Mutating an antibody Fv against a bacterial DUF4911 protein

The target is a bacterial DUF4911 domain-containing protein, possibly one domain of it: MVDFHRVSLRVDRKDIHYIHYIVEGYDGIGTVTTSDRSLGLVQVTYPETCRKDLFDLIDALQAEEVIKEVMVS

The starting binder is an antibody Fv: VH: EVQLVESGGGLVQPGGSLRLSCAASGFIFENFQMTWVRQAPGKGLEWVSVIGFTERTKYADSVKGRFTISRHNSKNTLFLQMNSLRAEDTAVYYCARVGEGNSFDVWGQGTTVTVSS VL: DIQMTQSPSSLSASVGDRVTITCRASQSIDHYLNWYQQKPGKAPKLLIFAASNGATGAPSRFSGSGSGTDFTLTISSLQPEDFATYYCQQGSSPYPLTFGQGTKLEIK

Predicted complex (target, then binder):
């Protein structure tokens, strides 16, 4: 059975749709749920086997200042 | 317990190099971004560099091109390679873990770097 | 880059006093402001994150408030161990993560 994990991302409200688009455009990398639209919080649920690819993407988006904060649970 | 321990500081001449290490324990290292912060004698805190969950890096303008941050996740170790050292790099160097609110929630005790002729 | 300005740069106070220290950001950082305590010869220690949240192990006499550009750290009843330098730091933008210049709190 594949283990699934969660990471929370803070973005500007205007960028929530972009996070949904780019993450879910990668086959099987993760599923995005908006946890608080007004605070710009989204949660990504991902299989452990996709952790590296997901976190490479997260690092890139944070370096571009699209992602403002990352909270791994 | 969560712990960070720096090493590798010392006395070096201008133009020299040093490599700082930071050993992490008590937490899942790969789940945190890591940073270096320095403090010159009698001065305030200055952010130096951050490394993301893998290898994405950013640097303060004052060290860009001279310093390289890196990490070995399997060895729970953060590094700072410092080249072309200058007198103004003299400081205590702290490694720190990036936590909630982009705070620095865990700090090492620091390692002292002195750049002097 | 976001500049962080603390005031005062130093102050003297007596045990039992209520102390306030302020931090101003050069642009809005919403509530993403963190506070640290540093004693001589020691590493900084996180006291408050995201304006008002007490860090694990921070004494309850430390409280933070503010949003936007103006933030305050309050010590409700100063204790002997609270004589230290205090720093604010912005967490709104991940780069650069800038600090205020510090506020030195001395015993009167």
């Amino acid at each position: 059975m594949v283990d699934f994990h969660r990471v929370s991302l803070r973005v500007d409200r205007k960028d929530i749709h972009y996070i949904h688009y780019i993450v879910e455009g990668y086959d099987g990398i993760g599923t995005v749920t908006t946890s608080d639209r007004s605070l710009g919080l989204v949660q990504v649920t991902y299989p452990e086997t996709c952790r590296k690819d997901l976190f490479d993407l997260i690092d890139a988006l944070q370096a571009e200042e699209v992602i403002k904060e990352v909270m791994v649970s | 317990e969560v712990q960070l321990v720096e090493s590798g500081g010392g006395l070096v001449q201008p133009g020299g190099s040093l490599r700082l290490s930071c050993a992490a324990s008590g937490f899942i290292f790969e789940n945190f971004q890591m940073t270096w912060v320095r403090q010159a004698p009698g001065k305030g805190l200055e952010w130096v560099s951050v490394i993301g969950f893998t290898e994405r890096t950013k640097y303060a303008d004052s060290v860009k091109g001279r310093f390289t941050i890196s990490r070995h996740n399997s060895k729970n170790t953060l590094f700072l390679q410092m080249n072309s050292l200058r007198a103004e790099d003299t400081a205590v160097y702290y490694c720190a873990r990036v936590g909630e609110g982009n705070s620095f929630d865990v700090w090492g005790q620091g390692t002292t770097v002195t750049v002097s002729s | 880059d976001i500049q962080m300005t603390q005031s005062p740069s130093s102050l003297s106070a007596s045990v039992g006093d209520r102390v306030t220290i302020t931090c101003r950001a050069s642009q809005s950082i919403d509530h993403y402001l963190n506070w640290y305590q540093q004693k001589p010869g020691k590493a900084p220690k996180l006291l408050i994150f995201a304006a008002s949240n007490g860090a694990t192990g921070a004494p309850s006499r430390f409280s933070g408030s503010g949003s936007g550009t103006d933030f305050t750290l309050t010590i409700s009843s100063l204790q002997p161990e609270d004589f230290a330098t205090y720093y604010c730091q912005q967490g709104s933008s991940p780069y650069p993560l800038t600090f205020g210049q510090g506020t030195k709190l001395e015993i009167k």

Numbering runs sequentially along each chain. Binder residues are labelled heavy or light, and unlabelled residues belong to the target. The site spans a helical face, including Arg51, Phe55, Asp59 and Gln62, and strands bearing Arg10 and Lys68 to Val72. The heavy chain meets both, while light Tyr32 lies against Arg10.

All structures and outcomes here are computed, and none comes from an assay. Each variant is made from the incumbent, the best design so far, and compared with it.

The first variant combines heavy E100L in CDR-H3 with light H31D and S93K. Heavy Glu100 only grazes Glu69, and neither light residue has a steady contact. With these mutations, predicted affinity rises, and all three pass into the new incumbent. Heavy Leu100 packs on Met71 and light Lys93 forms a salt bridge with Glu65, while light Asp31 stays free. Light Asp30 now pairs with Lys68, and light Tyr32 shifts its packing to Lys68 and hydrogen-bonds to Glu69. Removing an acid and adding a base probably suit this acidic patch, though no mutation is tested alone.

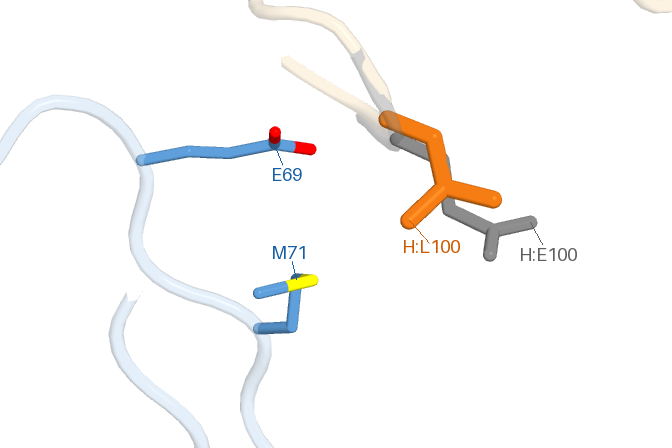
Heavy E100L beside Glu69 and Met71, with the old side chain gray, the new one orange and target residues blue. Here and below, any dashes link polar atoms that lie close in one sampled model; the text follows the consensus of the predictions, so the two can differ.

Next come heavy N31S and R56Q with light Y32W. Heavy Asn31 hydrogen-bonds to Arg51 and packs on Val72, heavy Arg56 holds Asp59, and light Tyr32 hydrogen-bonds to Arg10 and Glu69. The computed verdict is a large loss. No reliable pose emerges, but serine may be too short for Arg51, glutamine lacks a charge to complement Asp59, and tryptophan has no hydroxyl.

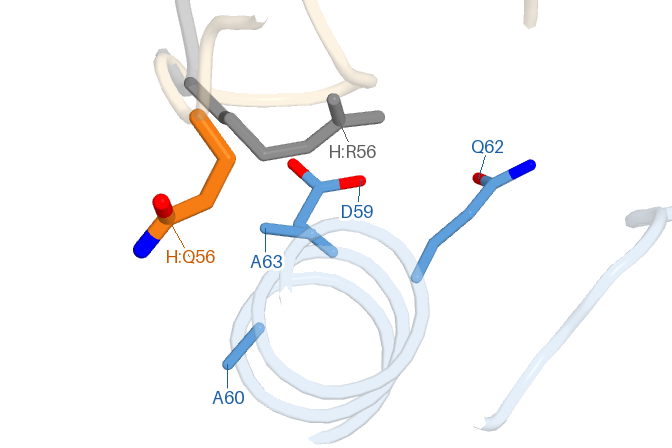
Heavy R56Q with Asp59, Ala60, Gln62 and Ala63.

Heavy Q33K is combined with light Y32F and Y95F. Heavy Gln33 hydrogen-bonds to Gln62, light Tyr32 bonds to Arg10 and Glu69, and light Tyr95 has no steady partner. Once these mutations are introduced, the modelled interaction weakens. Heavy Lys33 keeps the Gln62 bond and light Phe95 stays free. Light Phe32 packs on Arg10, Lys68 and Glu69 but cannot hydrogen-bond. The missing hydroxyl is a plausible cause, which a new salt bridge from light Asp31 to Arg10 does not offset.

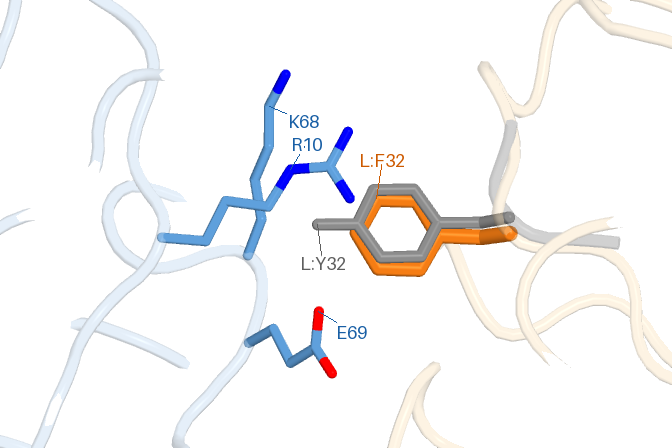
Light Y32F among Arg10, Lys68 and Glu69.

Heavy Q33N, G52Y and R56H alter the Gln62 partner, a glycine that skims Asp59, and the arginine resting on Asp59. Set against the incumbent, this variant is predicted to be a much weaker binder. Its placement is uncertain. A tyrosine ring may crowd the helix, while the shorter asparagine and histidine may fall short of their partners.

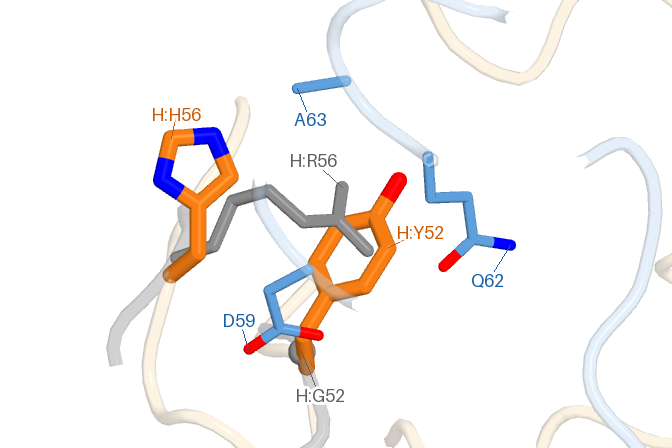
Heavy R56H and G52Y laid onto the earlier design's pose, with Asp59, Gln62 and Ala63.

Heavy N31I and G52S come with light D30N. The old residues respectively contact Arg51 and Val72, brush Asp59, and pair with Lys68. Against the incumbent, the prediction is much weaker binding. There is no dependable pose, but isoleucine cannot supply the side-chain hydrogen bond to Arg51, nor asparagine the salt bridge.

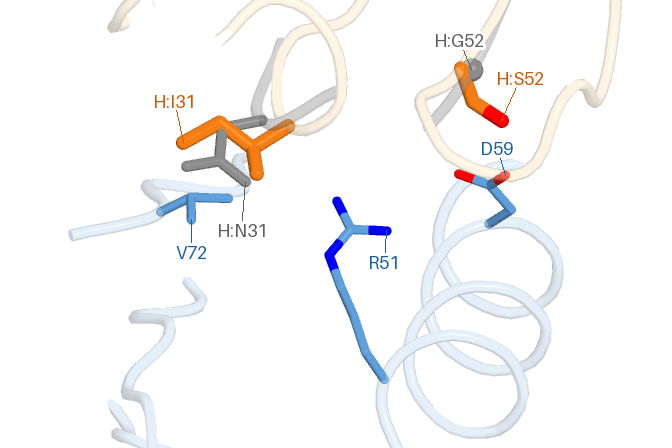
Heavy N31I and G52S laid onto the earlier design's pose, with Arg51, Asp59 and Val72.

Heavy R56V, L100D and G101I replace residues that hold Asp59, pack on Met71 and make a backbone hydrogen bond to Glu69, respectively. In short, this variant is expected to bind far worse. Heavy Val56 still packs on Asp59, but heavy Asp100 puts a like charge beside Glu69, and heavy Ile101 loses the backbone bond. Light Tyr32 also lets go of Glu69. Repulsion and added bulk probably unsettle the loop against this strand.

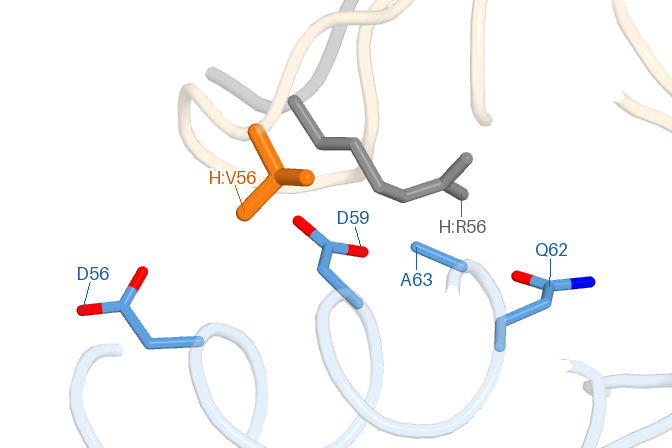
Heavy R56V with Asp56, Asp59, Gln62 and Ala63.

Heavy E30W and N102Q are joined by light Y32K. Heavy Glu30 forms a salt bridge with Arg51, heavy Asn102 bonds to the Lys68 backbone, and light Tyr32 spans Arg10, Lys68 and Glu69. With these mutations, predicted affinity falls steeply. The complex is not placed with confidence. Losing the salt bridge and setting a lysine near two basic residues are both plausible costs.

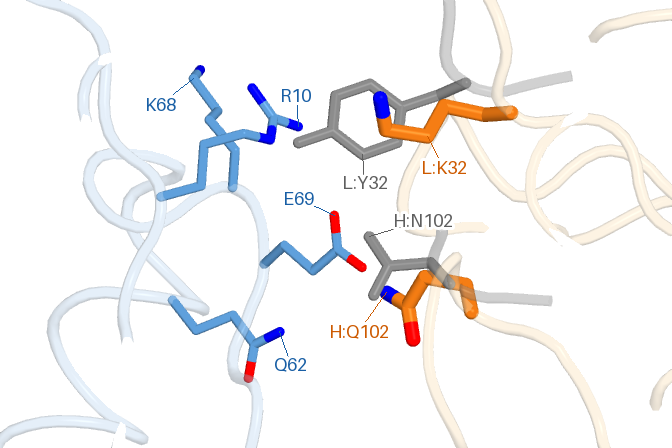
Light Y32K and heavy N102Q with Arg10, Gln62, Lys68 and Glu69.

Heavy L100H changes the Met71 contact, while light K93H and P94N change the residues that pair with and pack on Glu65. The modelled verdict is a large loss. Heavy His100 still packs on Met71, but light His93 only packs on Glu65 and Lys68, and light Asn94 has no steady contact. The heavy chain also loses its Gln62 hydrogen bond and some packing on Phe55 and Val72. Histidine, being mostly neutral, is probably a poor substitute for lysine beside Glu65.

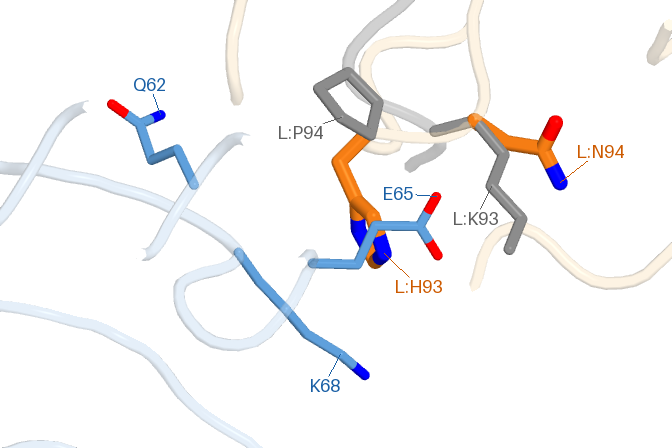
Light K93H and P94N near Gln62, Glu65 and Lys68.

Heavy N31G and G101K accompany light P94L. The old residues touch Arg51 and Val72, Glu69, and Glu65, respectively. Once these changes are made, the computed interaction weakens sharply. No trustworthy pose results. Although lysine could complement Glu69, heavy position 101 binds through its backbone and may have no room for a large side chain.

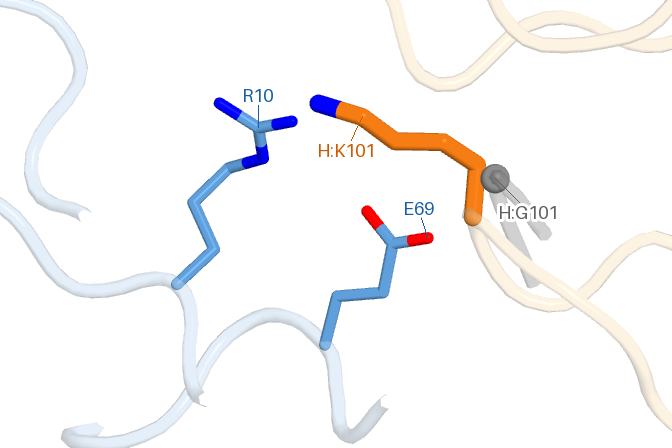
Heavy G101K laid onto the earlier design's pose, with Arg10 and Glu69.

Heavy F53L is tried with light Y32G and P94N. Heavy Phe53 packs on Phe55, Asp59, Val70 and Val72, light Tyr32 lies on Lys68 and Glu69, and light Pro94 on Glu65. Set against the incumbent, the variant is a far weaker binder in the prediction. Its pose is unresolved, but removing two aromatic rings presumably strips packing from both sides of the interface.

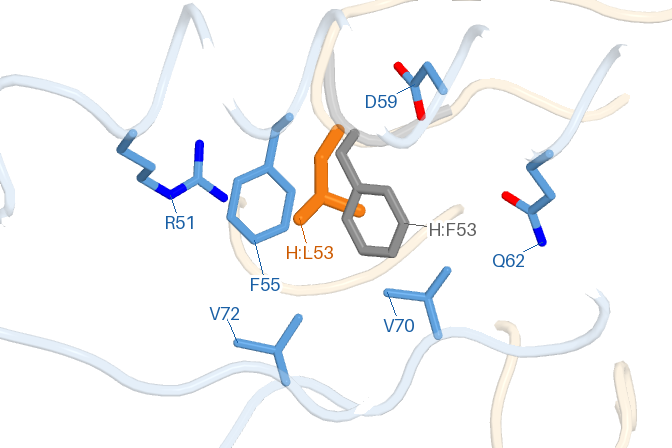
Heavy F53L laid onto the earlier design's pose, with Arg51, Phe55, Asp59, Gln62, Val70 and Val72.

Heavy G52D, light D30Y and light P94L alter residues beside Asp59, Lys68 and Glu65, respectively. Relative to the incumbent, modelled binding is much weaker. Without a settled pose, the chemistry only suggests reasons: the new aspartate could repel Asp59, and tyrosine cannot keep the salt bridge to Lys68.

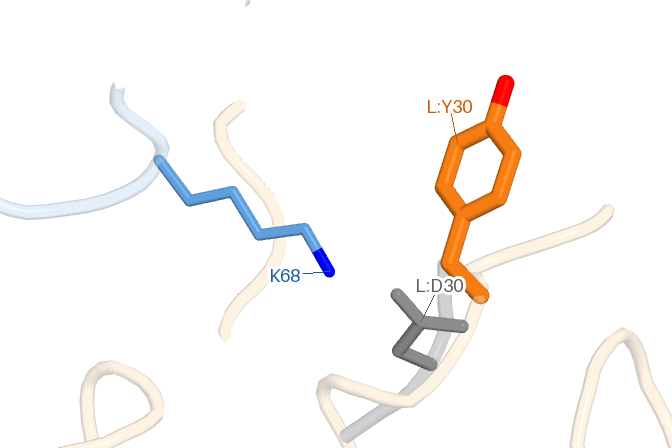
Light D30Y beside Lys68.

Heavy E55D and V98I come with light P94V. Heavy Glu55 grazes Asp59, heavy Val98 has no steady contact, and light Pro94 packs on Glu65. Taken together, the mutations are expected to make binding far worse. The heavy-chain contacts hardly change, but light Val94 finds no partner and light Lys93 loses its salt bridge to Glu65. That may contribute, though the contacts do not fully explain so large a drop.

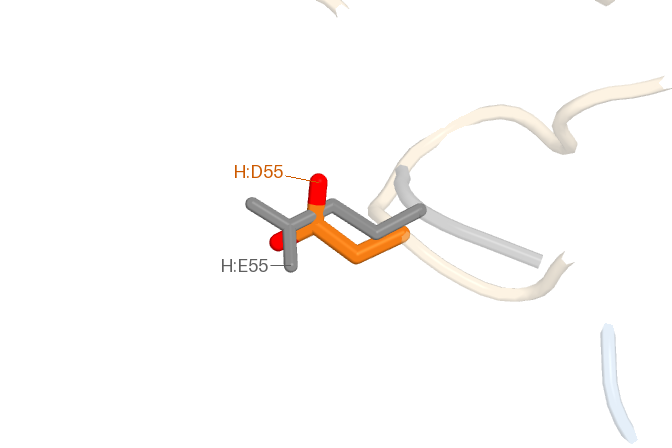
Heavy E55D, with no target residue close enough to be drawn.

Heavy Q33R, L100A and N102F replace the partners of Gln62, Met71 and the Lys68 backbone. With these mutations, computed affinity falls markedly. No convincing pose is found. Arginine may be too large beside Gln62, alanine offers little to pack with, and phenylalanine cannot make asparagine's hydrogen bond.

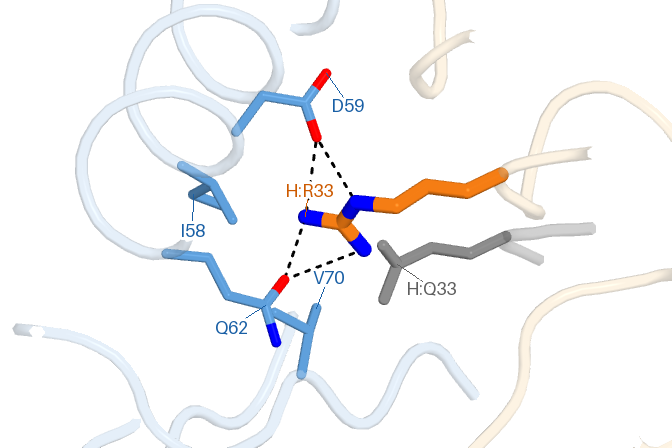
Heavy Q33R with Ile58, Asp59, Gln62 and Val70.

Heavy F104L is combined with light P94V and P96S. Only light Pro94, on Glu65, has a steady target contact. The predicted verdict is a gain, and all three mutations enter the new incumbent. Light Val94 and Tyr95 now pack on Gln62, and light Lys93 adds packing to its Glu65 salt bridge. Heavy Leu104 and light Ser96 make no steady contact, so they may act by letting CDR-L3 settle differently. P94V also appeared in a much weaker variant, so its effect probably depends on the mutations around it.

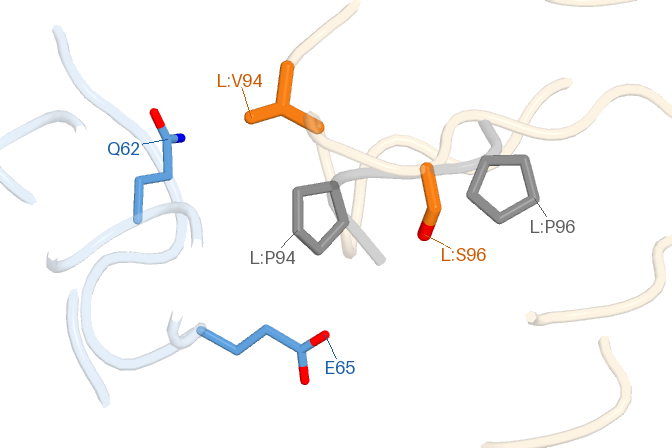
Light P94V and P96S near Gln62 and Glu65.

Heavy F53M, L100D and N102S change the ring on Phe55, Val70 and Val72, a leucine that now only brushes Glu69 and Met71, and the partner of the Lys68 backbone. Once they are introduced, the predicted interaction weakens greatly. Heavy Met53 reaches Ile58 but loses Val72, heavy Ser102 loses the hydrogen bond, and heavy Asp100 again sits near Glu69. Its recurrence suggests that an acid is unwelcome there.

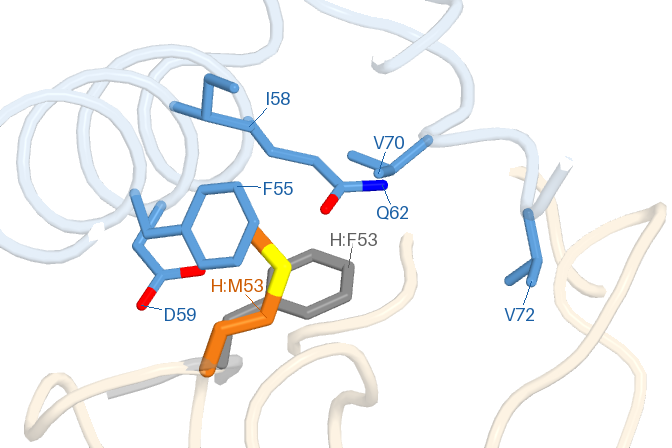
Heavy F53M with Phe55, Ile58, Asp59, Gln62, Val70 and Val72.

Heavy F53I and R56V come with light S92G. Heavy Phe53 bridges helix and strand, heavy Arg56 lies across Asp59, Ala60 and Ala63, and light Ser92 has no steady contact. Set against the incumbent, this variant is a weaker binder as modelled. Heavy Ile53 packs only on Phe55 and heavy Val56 only on Asp59, while light Gly92 stays free. Heavy Glu30 also loses its salt bridge to Arg51. The shorter, branched side chains probably cover too little surface.

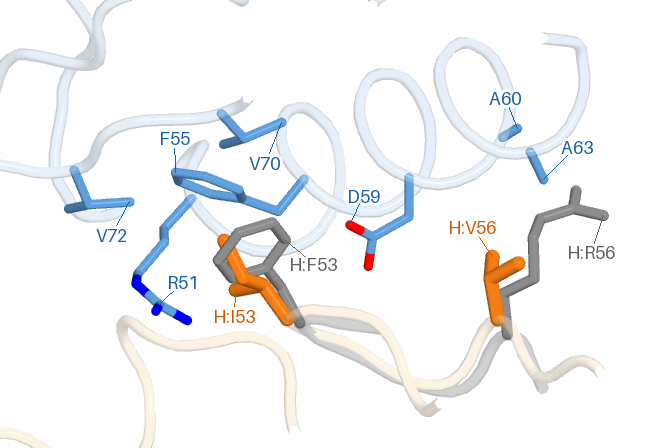
Heavy F53I and R56V with Arg51, Phe55, Asp59, Ala60, Ala63, Val70 and Val72.

Heavy F53G and L100F are paired with light S92K. These replace the ring between Phe55 and Val72, the leucine skimming Glu69 and Met71, and a serine without a partner. Against the incumbent, predicted binding is far weaker. Heavy Gly53 keeps only the backbone bond to Asp59, and light Lys92 finds no partner. New packing by heavy Phe100 on Met71, heavy Phe32 on Val72 and heavy Thr54 on Lys52 apparently cannot make up for the missing ring.

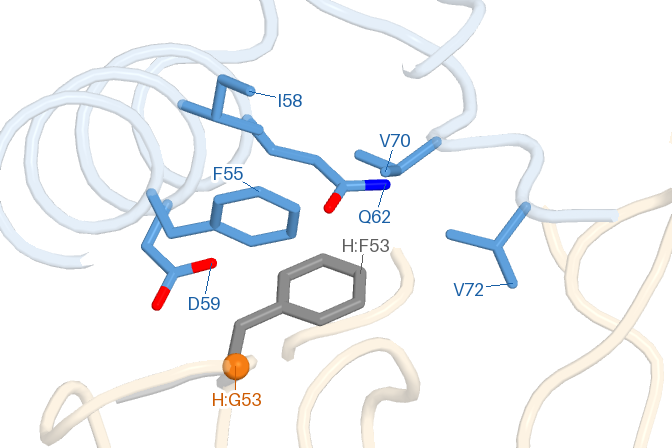
Heavy F53G with Phe55, Ile58, Asp59, Gln62, Val70 and Val72.

The best design carries heavy E100L and F104L with light H31D, S93K, P94V and P96S. It is predicted to bind far better than the start, with a confidently modelled interface.

Its sequence is: VH: EVQLVESGGGLVQPGGSLRLSCAASGFIFENFQMTWVRQAPGKGLEWVSVIGFTERTKYADSVKGRFTISRHNSKNTLFLQMNSLRAEDTAVYYCARVGLGNSLDVWGQGTTVTVSS VL: DIQMTQSPSSLSASVGDRVTITCRASQSIDDYLNWYQQKPGKAPKLLIFAASNGATGAPSRFSGSGSGTDFTLTISSLQPEDFATYYCQQGSKVYSLTFGQGTKLEIK

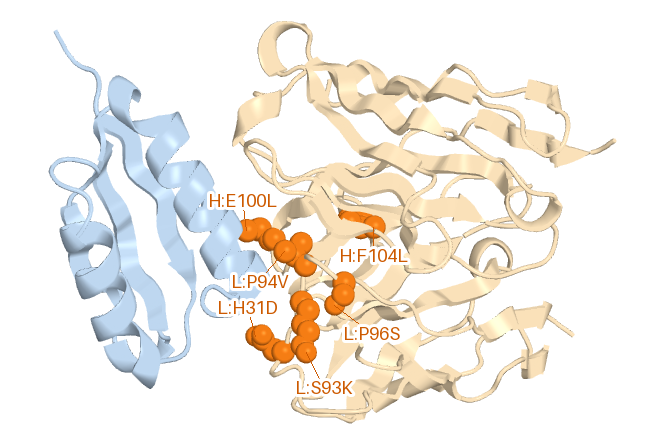
The final complex, with the target pale blue, the binder pale orange and side chains that differ from the start as orange spheres.

Because the mutations come in groups, preferences at single positions remain inferences. On the heavy chain, the predictions favor an aromatic Phe53 against Phe55, Val70 and Val72, with Thr54 hydrogen-bonding to Asp56 and Asp59 and a long Arg56 lying along the helix. They favor heavy Glu30 and Asn31 at Arg51, heavy Gln33 at Gln62, heavy Asn102 at the Lys68 backbone, glycine at heavy 52 and 101, and a neutral leucine at heavy 100.

On the light chain, they favor Asp30 opposite Lys68, Tyr32 with its hydroxyl for Arg10 and Glu69, and a positive Lys93 opposite Glu65. Light Val94 and Tyr95 pack on Gln62 when accompanied by light Ser96 and heavy Leu104. The predictions disfavor an acid at heavy 100, bulk in place of either heavy-chain glycine, loss of the ring at heavy 53, and mutations that give up the salt bridges to Arg51, Glu65 or Lys68.